# Substitutions in a minibinder against a Cellulomonas YdhG-like protein

The starting design was a helical minibinder of 90 residues, modelled with its first and third helices lying against a YdhG-like domain-containing protein from Cellulomonas. All structures and effects described here were computed, by comparing predicted interfaces, and none was measured.

Target sequence: MARGDAPASTVEEYLDALPAADAAALRRVRDEILALVPGGDQRISYQVPCVTYRDRPLVSLSRARDHLSLHLQSPPLARALAGTVTDVRWSGATAHFTADAPPSRATLEQVVRGRIAEVDARLDARSAGRG

Starting binder sequence: SPELEALDDFSLQEVDPVLQKIIDEGIANNSKPEEVRAALQAAAQAMLDKKAPALNAGEVEELRQELSNFVDYFVDIYKDVLDYKLDLQQ

Predicted starting complex, target first:
């Protein structure tokens, strides 16, 4: 019965281990996020799915006991969005939702675009500072 | 500045194995989130102490804030991972 105590090594392995409704919801959210990320990829990071952009962590997804999570990795972005994005429950830099009430496409667009802009600004400033 | 760019790379790439170990050990021991936060904060403080001699006061404060953001992010992930693990251990 302890067959799942090793961390998943791939995102699909992680999702396949979840209850069906949660897996379907996270897979849909993951797919929508990847569609929004130019050259986006995914890996397991810190035992959960992580979407990457330009080789940097962009957002992560996970399941908790009674909710699903979208982790923004950016407290400033989460604070900025919490004033207007209400279809998720904000907890620090994390958006909580359930399988039957996933984030809307508009919410995912705002999160992903905001994170992409932060990653681009950081990386482009490094290039401009050198050049 | 070059020092701020180095801080970004340092905090993401140099500390990832340390943070991974803290999180993995916490999960293995069912450590309370506040204990894991304390360990992550200690690791962040060690990084800050190592880099601070090369930084001015504004750069130190910027690094402190970035490391604080990373700690919050990792604790949030840790809570989910632990919460789900404990749910499976009925």
């Amino acid at each position: 019965m302890a067959r799942g105590d090793a961390p998943a090594s791939t995102v699909e392995e992680y999702l396949d281990a979840l209850p069906a409704a949660d897996a379907a919801a996270l897979r849909r959210v993951r797919d929508e996020i990847l569609a929004l990320v130019p050259g986006g990829d995914q890996r397991i990071s810190y035992q959960v799915p992580c979407v990457t952009y330009r080789d940097r962590p962009l957002v992560s997804l996970s399941r908790a006991r009674d909710h699903l999570s979208l982790h923004l990795q950016s407290p400033p972005l989460a604070r900025a969005l919490a004033g207007t994005v209400t279809d998720v429950r904000w907890s620090g830099a994390t958006a909580h939702f359930t399988a039957d009430a996933p984030p809307s496409r508009a919410t995912l667009e705002q999160v992903v675009r905001g994170r992409i802009a932060e990653v681009d600004a950081r990386l482009d400033a490094r290039s401009a500072g050198r050049g | 500045s070059p020092e701020l760019e180095a801080l970004d790379d340092f905090s993401l790439q140099e500390v990832d194995p340390v943070l991974q170990k803290i999180i993995d050990e916490g999960i293995a021991n069912n450590s309370k989130p506040e204990e894991v936060r304390a360990a992550l904060q200690a690791a962040a403080q060690a990084m800050l102490d190592k880099k601070a001699p090369a930084l001015n006061a504004g750069e130190v404060e910027e690094l402190r804030q970035e490391l604080s953001n990373f700690v919050d992010y990792f604790v949030d992930i840790y809570k989910d991972v632990l919460d789900y693990k404990l749910d499976l251990q009925q």

Helix 1 of the binder presented acidic residues to target R56, R122 and R126, then ran past the target loop bearing Y46 and Q47. Helix 3 crossed the target's strands near S60, S62, H71 and T94 and reached its R63–R65 loop. Each mutant was made from the current lead, the best design up to that point, and compared with it. Substitutions were carried forward only when a mutant became the lead.

1. The first mutant combined I23F in helix 1 with D76N in helix 3. Binder I23 had rested on target Y46, and D76 had hydrogen-bonded to target T94. What the pair produced was tighter predicted binding, and this mutant became the current lead. F23 reached target Q47 as well as Y46, and N76 kept the bond to T94. Elsewhere, binder D16 gained a backbone hydrogen bond to target Y46, while D87 lost a salt bridge to target R63. The broader ring may have covered the loop better, but neither substitution was tested alone.

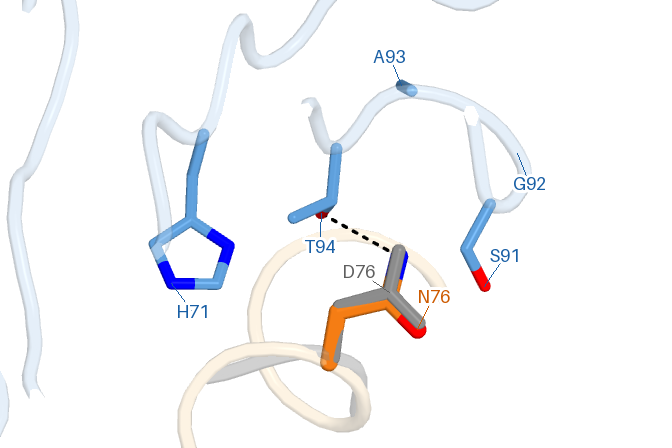
D76N near target H71, S91 and T94, with the old side chain gray, the new one orange and target residues blue. The close-ups each come from a single predicted structure, whose polar contacts are dashed; some don't hold up in repeat predictions, and the text doesn't count them.

2. S1N altered the binder's first residue, which had only grazed target G129 and R130. When it was introduced, predicted binding held steady. N1 found no lasting partner, and binder D16 lost its backbone bond to target Y46. This loosely placed terminus probably contributed little in either form.

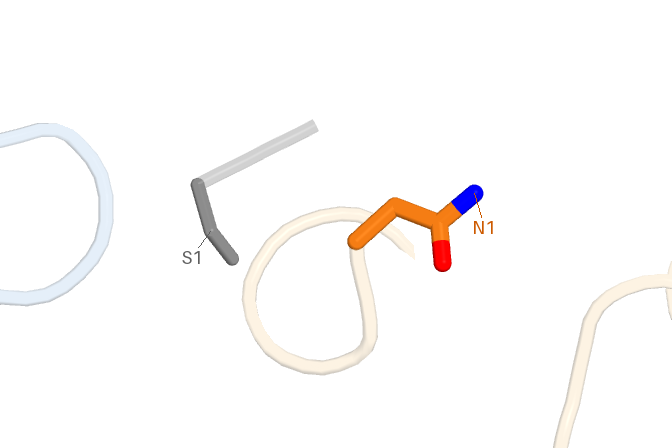
S1N, with the old binder laid onto the new pose and no target residue near enough to draw.

3. Y73L and D83E both fell in helix 3. Y73 had hydrogen-bonded to target S60 and lain against H71 and Q73; binder D83 had touched target A64 and held R65 by a salt bridge and a bond to its backbone. In this mutant, the modelled interaction was preserved. Both new residues kept the packing but lost the polar links, and the binder shifted, shedding contacts with target R56 and R126 and the salt bridge from its D87. Packing may have mattered more here than the polar links, although the shift complicated that reading.

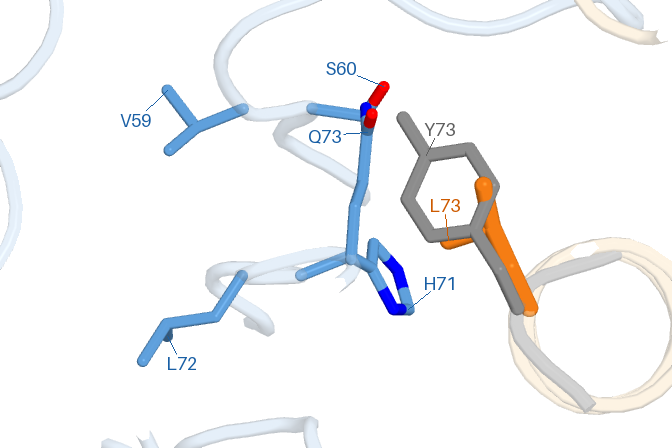
Y73L beside target S60, H71 and Q73.

4. E5Q removed a charge early in helix 1, where E5 had leaned on target R126. The substitution was predicted to leave the binder just as able to bind. Q5 made no persistent contact, suggesting that this one had been dispensable.

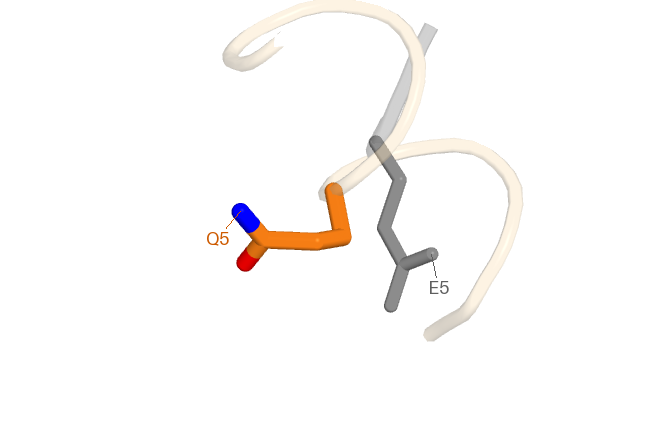
E5Q, with the old binder superimposed on the new pose and no target residue within drawing range.

5. F23M replaced the ring lying on target Y46 and Q47, and E66Q neutralized a helix 3 salt bridge to target R122. The result was unaltered predicted binding. Both new side chains packed against the same partners, while binder E62 took over the bridge and several helix 1 contacts lapsed. Methionine apparently supplied enough nonpolar surface, and the neighbouring acid may have compensated for the lost charge.

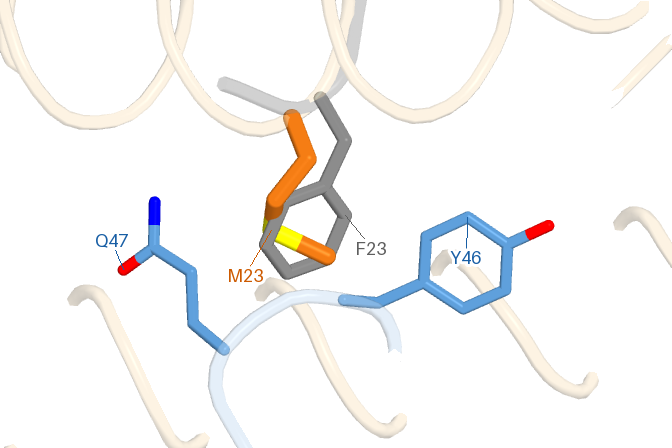
F23M against target Y46 and Q47.

6. F74M and D80F were made together in helix 3. F74 had touched target Y46, and D80 had hydrogen-bonded to target S62, H67, S69 and H71. When they entered the current lead, predicted binding declined sharply. M74 still met Y46, but F80 lay against target H71, T94 and H96 without any of the old bonds, and binder Y73 lost contact with H71. A phenyl ring cannot replace a carboxylate among hydroxyl and imidazole groups, so the lost network was the likeliest cause, though a share for F74M could not be excluded.

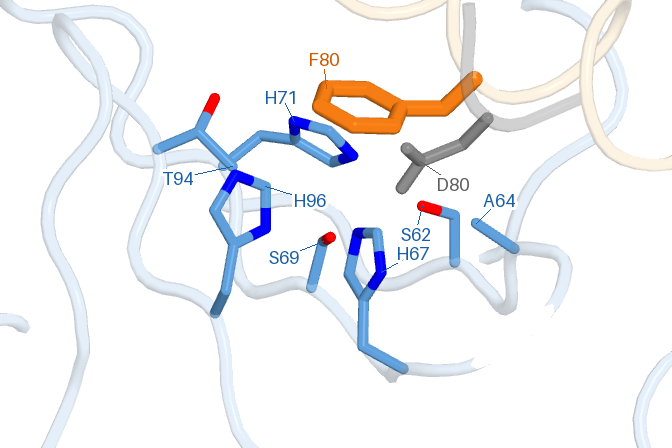
D80F among target S62, H67, S69, H71, T94 and H96.

7. F74V, made alone, put a small branched side chain in place of the ring touching target Y46. In this mutant, the predicted interaction was greatly strengthened, and it became the current lead. V74 retained the contact, binder F70 and I77 now joined it against Y46, and binder D9 formed a salt bridge to target R56. Removing bulk probably let the neighbouring residues close around the target tyrosine.

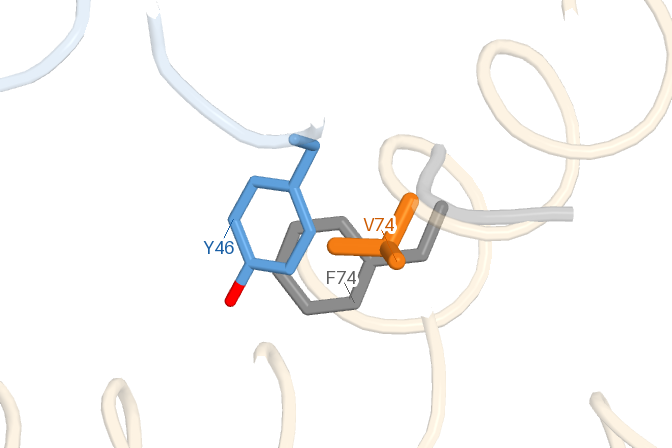
F74V next to target Y46.

8. I27T changed a helix 1 contact with target Q47, and Y84I a helix 3 contact with target L18, R63 and A64. The mutant was expected to bind about as well as the current lead. T27 hydrogen-bonded to Q47, while I84 kept R63 and A64 but fell short of L18. Binder D80 lost its bond to target H71 and gained contact with R63. These small gains and losses may have balanced.

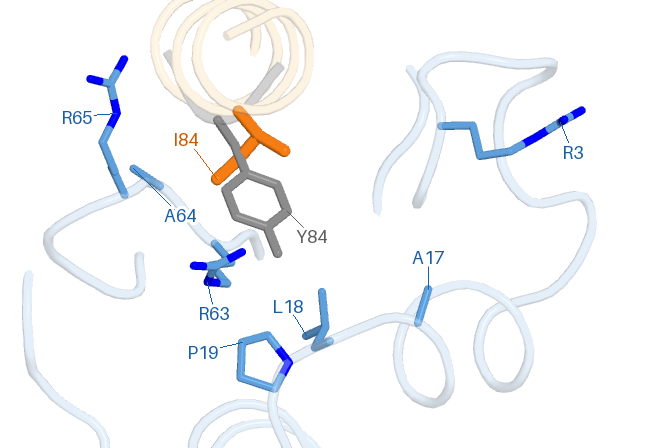
Y84I near target L18, R63 and A64.

9. L19F and Q20K altered adjacent helix 1 residues, both of which had rested on target Y46. What they produced was essentially unchanged predicted binding. F19 stayed on the tyrosine, K20 only brushed it, and binder D16 no longer packed against it, while E5 gained a salt bridge to target R130. This side of the Y46 site seemed to tolerate some loosening.

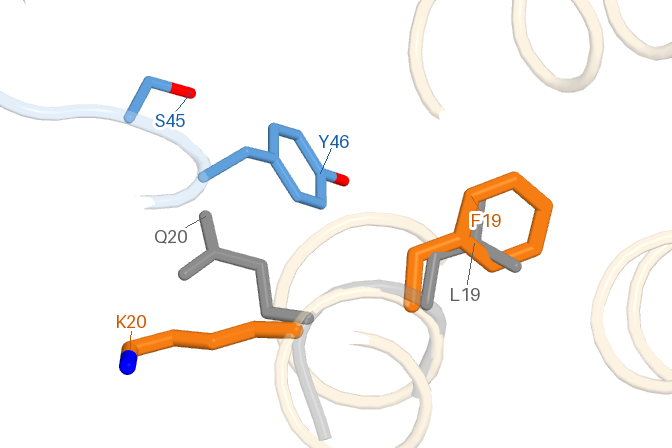
L19F and Q20K beside target S45 and Y46.

10. D87A removed an acid late in helix 3 that had paired with target R65. With it in place, computed binding held steady. A87 still touched R65 without the salt bridge, and binder D9 lost its bridge to target R56. Charge pairs at the edge of an interface often contribute little because water competes for them, which may have applied here.

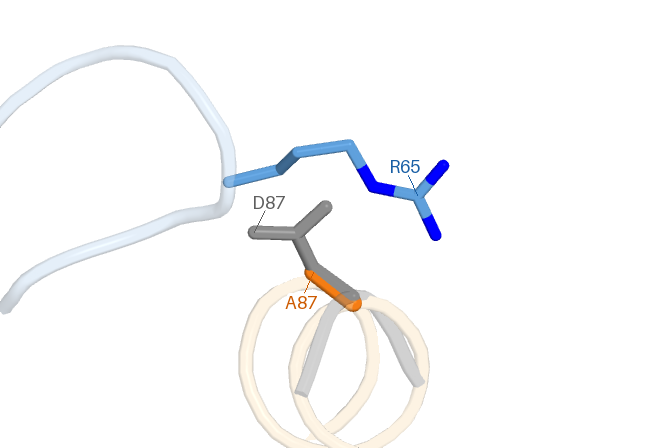
D87A beside target R65.

11. Q20K was next paired with N69D in helix 3; the original residues had contacted target Y46 and P75, respectively. The predicted interaction was preserved. K20 again made only glancing contact, and D69 remained on P75, probably because aspartate closely matches asparagine in shape.

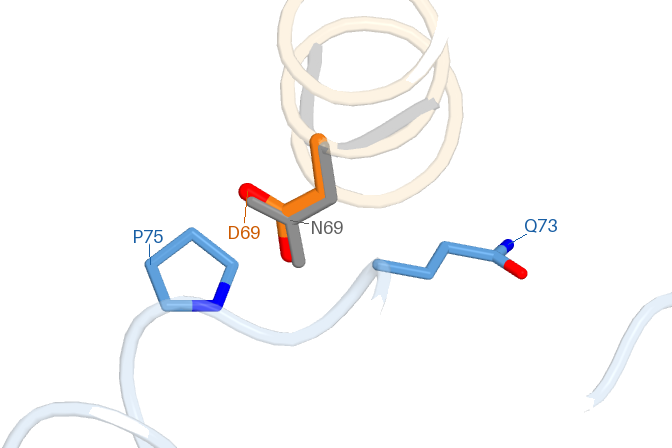
N69D near target Q73 and P75.

12. L86D placed an acid in helix 3 where leucine had scarcely reached target R65. The binder was predicted to remain just as able to bind. D86 was equally marginal and formed no salt bridge, suggesting that an opposite charge needed more than proximity to be useful.

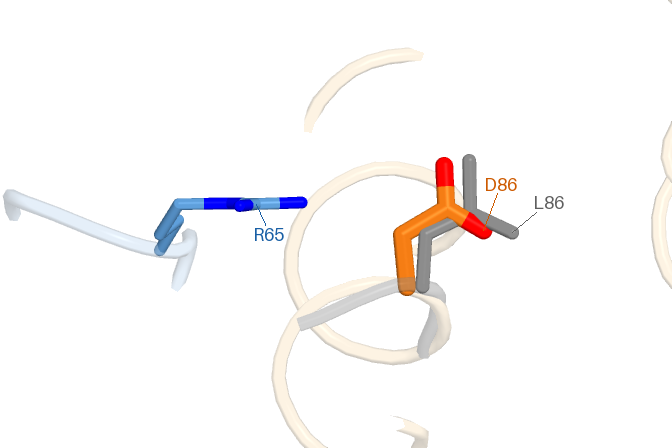
L86D near target R65.

13. D8I and F10R both lay in helix 1. In the current lead, D8 had touched target R126, whereas F10 had no regular partner. Together they produced tighter predicted binding, and the mutant became the current lead. I8 settled against target R122, while R10 stayed clear of the interface. Binder P2 and A6 gained contacts with target G129 and R126, and E5 formed a salt bridge to R122. Isoleucine against the arginine's aliphatic stem may have seated this end of the helix better, although its effect was not separated from that of F10R.

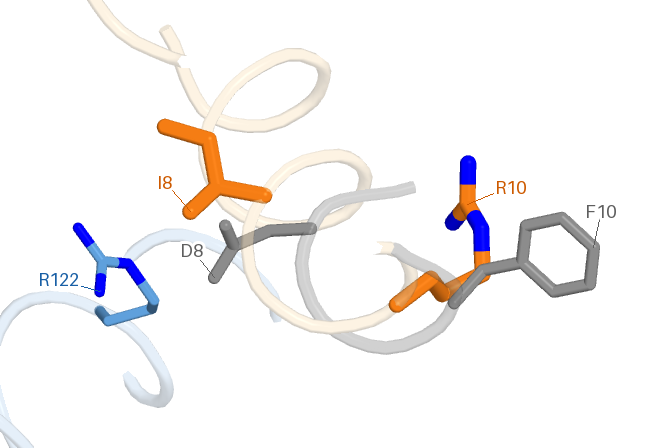
D8I and F10R with target R122, the old binder laid onto the new pose.

14. D16M replaced a helix 1 residue that both packed against and hydrogen-bonded to target Y46, and E66Y replaced an acid paired with target R122. When both were introduced, predicted binding declined. M16 hardly reached Y46, Y66 touched R122 without a salt bridge, and binder Q20 lost a bond to target S45. Loss of the polar hold on the loop was a plausible cause. The charge at binder position 66 might also have mattered, since its removal in mutant 5 had been accompanied by a replacement bridge.

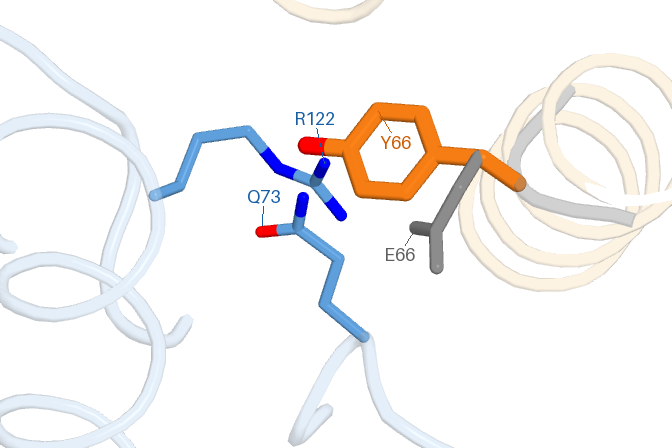
E66Y near target Q73 and R122.

15. Q13E and Q20E added acids to helix 1. Q13 had skimmed target R56, and Q20 had bonded to target S45 and the backbone of Y46. In this mutant, the modelled interaction was maintained. E13 had no stable contact, and E20 kept its hold on Y46 but not S45, so the serine bond appeared to be of minor importance.

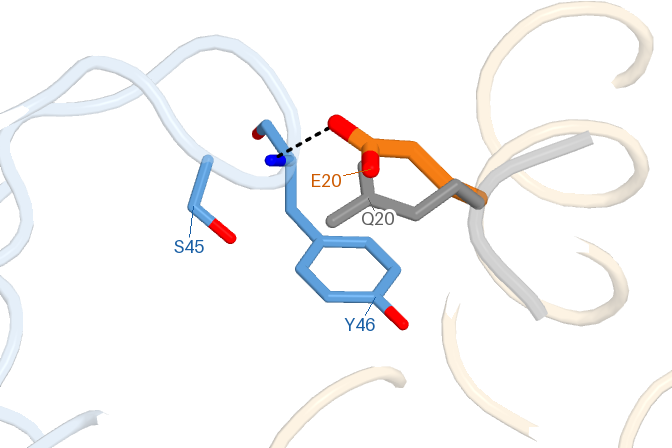
Q20E beside target S45 and Y46.

16. D9Y removed a helix 1 acid that bridged target R56 and R126, and L19K put a charge where leucine had met target Y46. The pair was predicted to leave the binder less able to bind. Y9 lay on R56 with neither salt bridge; K19 still touched Y46, but binder D16 lost its packing and backbone bond there. Either the lost charge pairing or the cost of placing lysine in a largely nonpolar cluster could have been responsible.

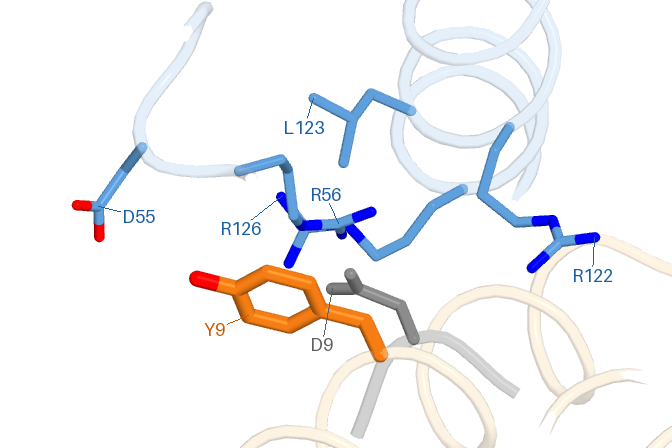
D9Y among target R56, R122 and R126.

17. D83S shortened the helix 3 residue that touched target A64 and engaged both the charge and the backbone of R65. What it produced was unaltered predicted binding. S83 kept only the backbone bond, and binder D87 also lost its bridge to R65, while D80 lost its bond to target H67. As in mutants 3 and 10, salt bridges to R65 seemed expendable.

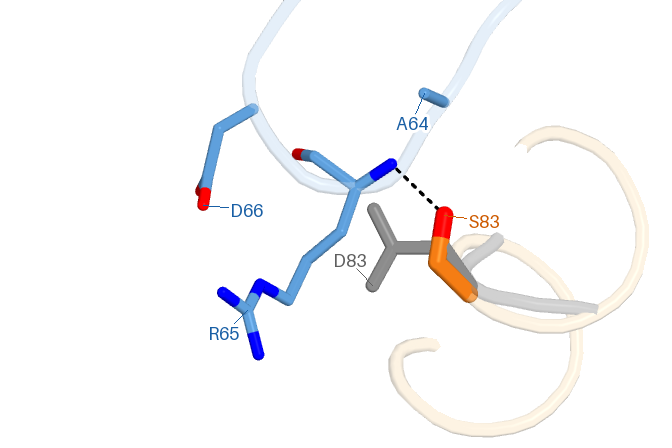
D83S beside target A64, R65 and D66.

18. N69Y enlarged the helix 3 residue on target P75, while Y73V shrank the one spanning target S60, H71 and Q73. On their introduction, predicted binding stayed level. Y69 covered target P75 and P76 and hydrogen-bonded to R79, whereas V73 retained only Q73. New contacts at one position may have offset losses at the other.

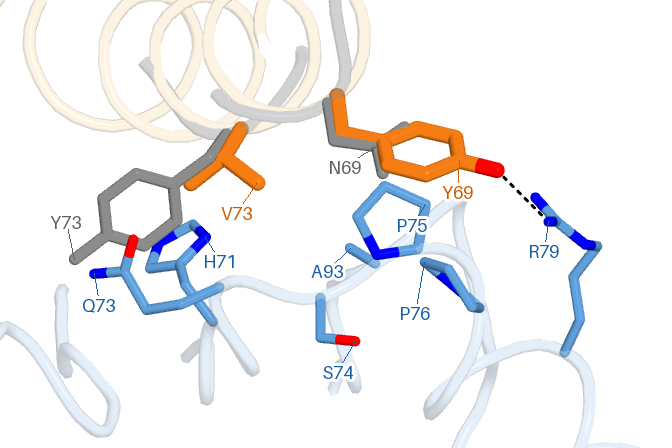
N69Y and Y73V near target H71, Q73, P75, P76 and R79.

19. L19H, at a contact with target Y46, was combined with D87A, at a salt bridge to target R65. The computed interaction was preserved. Both new residues stayed against their partners. Histidine, like phenylalanine earlier, may have offered the tyrosine an acceptable flat surface without the full charge of lysine.

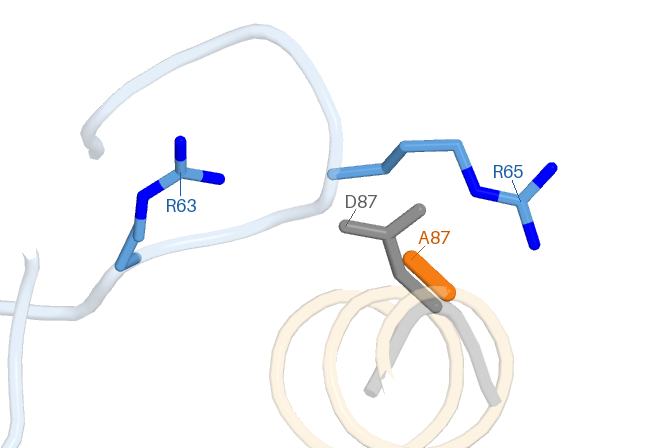
D87A near target R63 and R65.

The best design overall was mutant 13, which carried D8I, F10R, I23F, F74V and D76N. It was predicted to bind far better than the starting design, and its interface was modelled with confidence.

Final binder sequence: SPELEALIDRSLQEVDPVLQKIFDEGIANNSKPEEVRAALQAAAQAMLDKKAPALNAGEVEELRQELSNFVDYVVNIYKDVLDYKLDLQQ

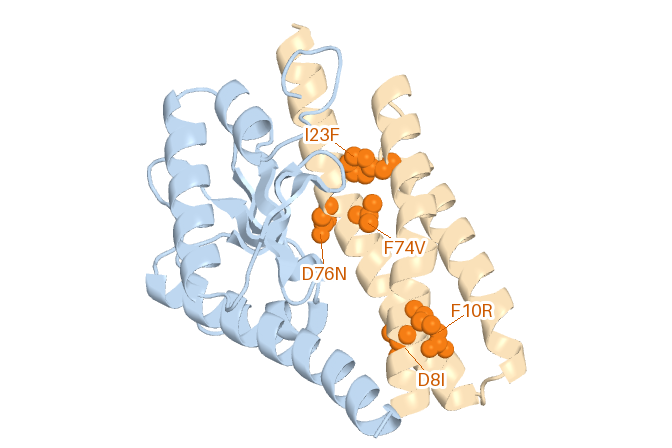
The final complex, with the target pale blue, the binder pale orange and side chains that differ from the start as orange spheres.

The predictions favored a binder that enclosed target Y46 with nonpolar side chains at positions 19, 23, 70, 74 and 77, supported by hydrogen bonds from D16. The clearest preference was for valine over phenylalanine at 74, while phenylalanine or methionine served at 23. Against the polar patch around target S62 and S69, they favored the small hydrogen-bonding D80. Near target R56, R122 and R126, they favored acids such as binder D9 alongside nonpolar packing from I8. Binder positions 1, 20, 83, 86 and 87 were permissive. The changes to avoid, each inferred from a double mutant, were an aromatic ring at 80, removal of the acids at 16 and 66 together, and loss of the acid at 9 combined with lysine at 19.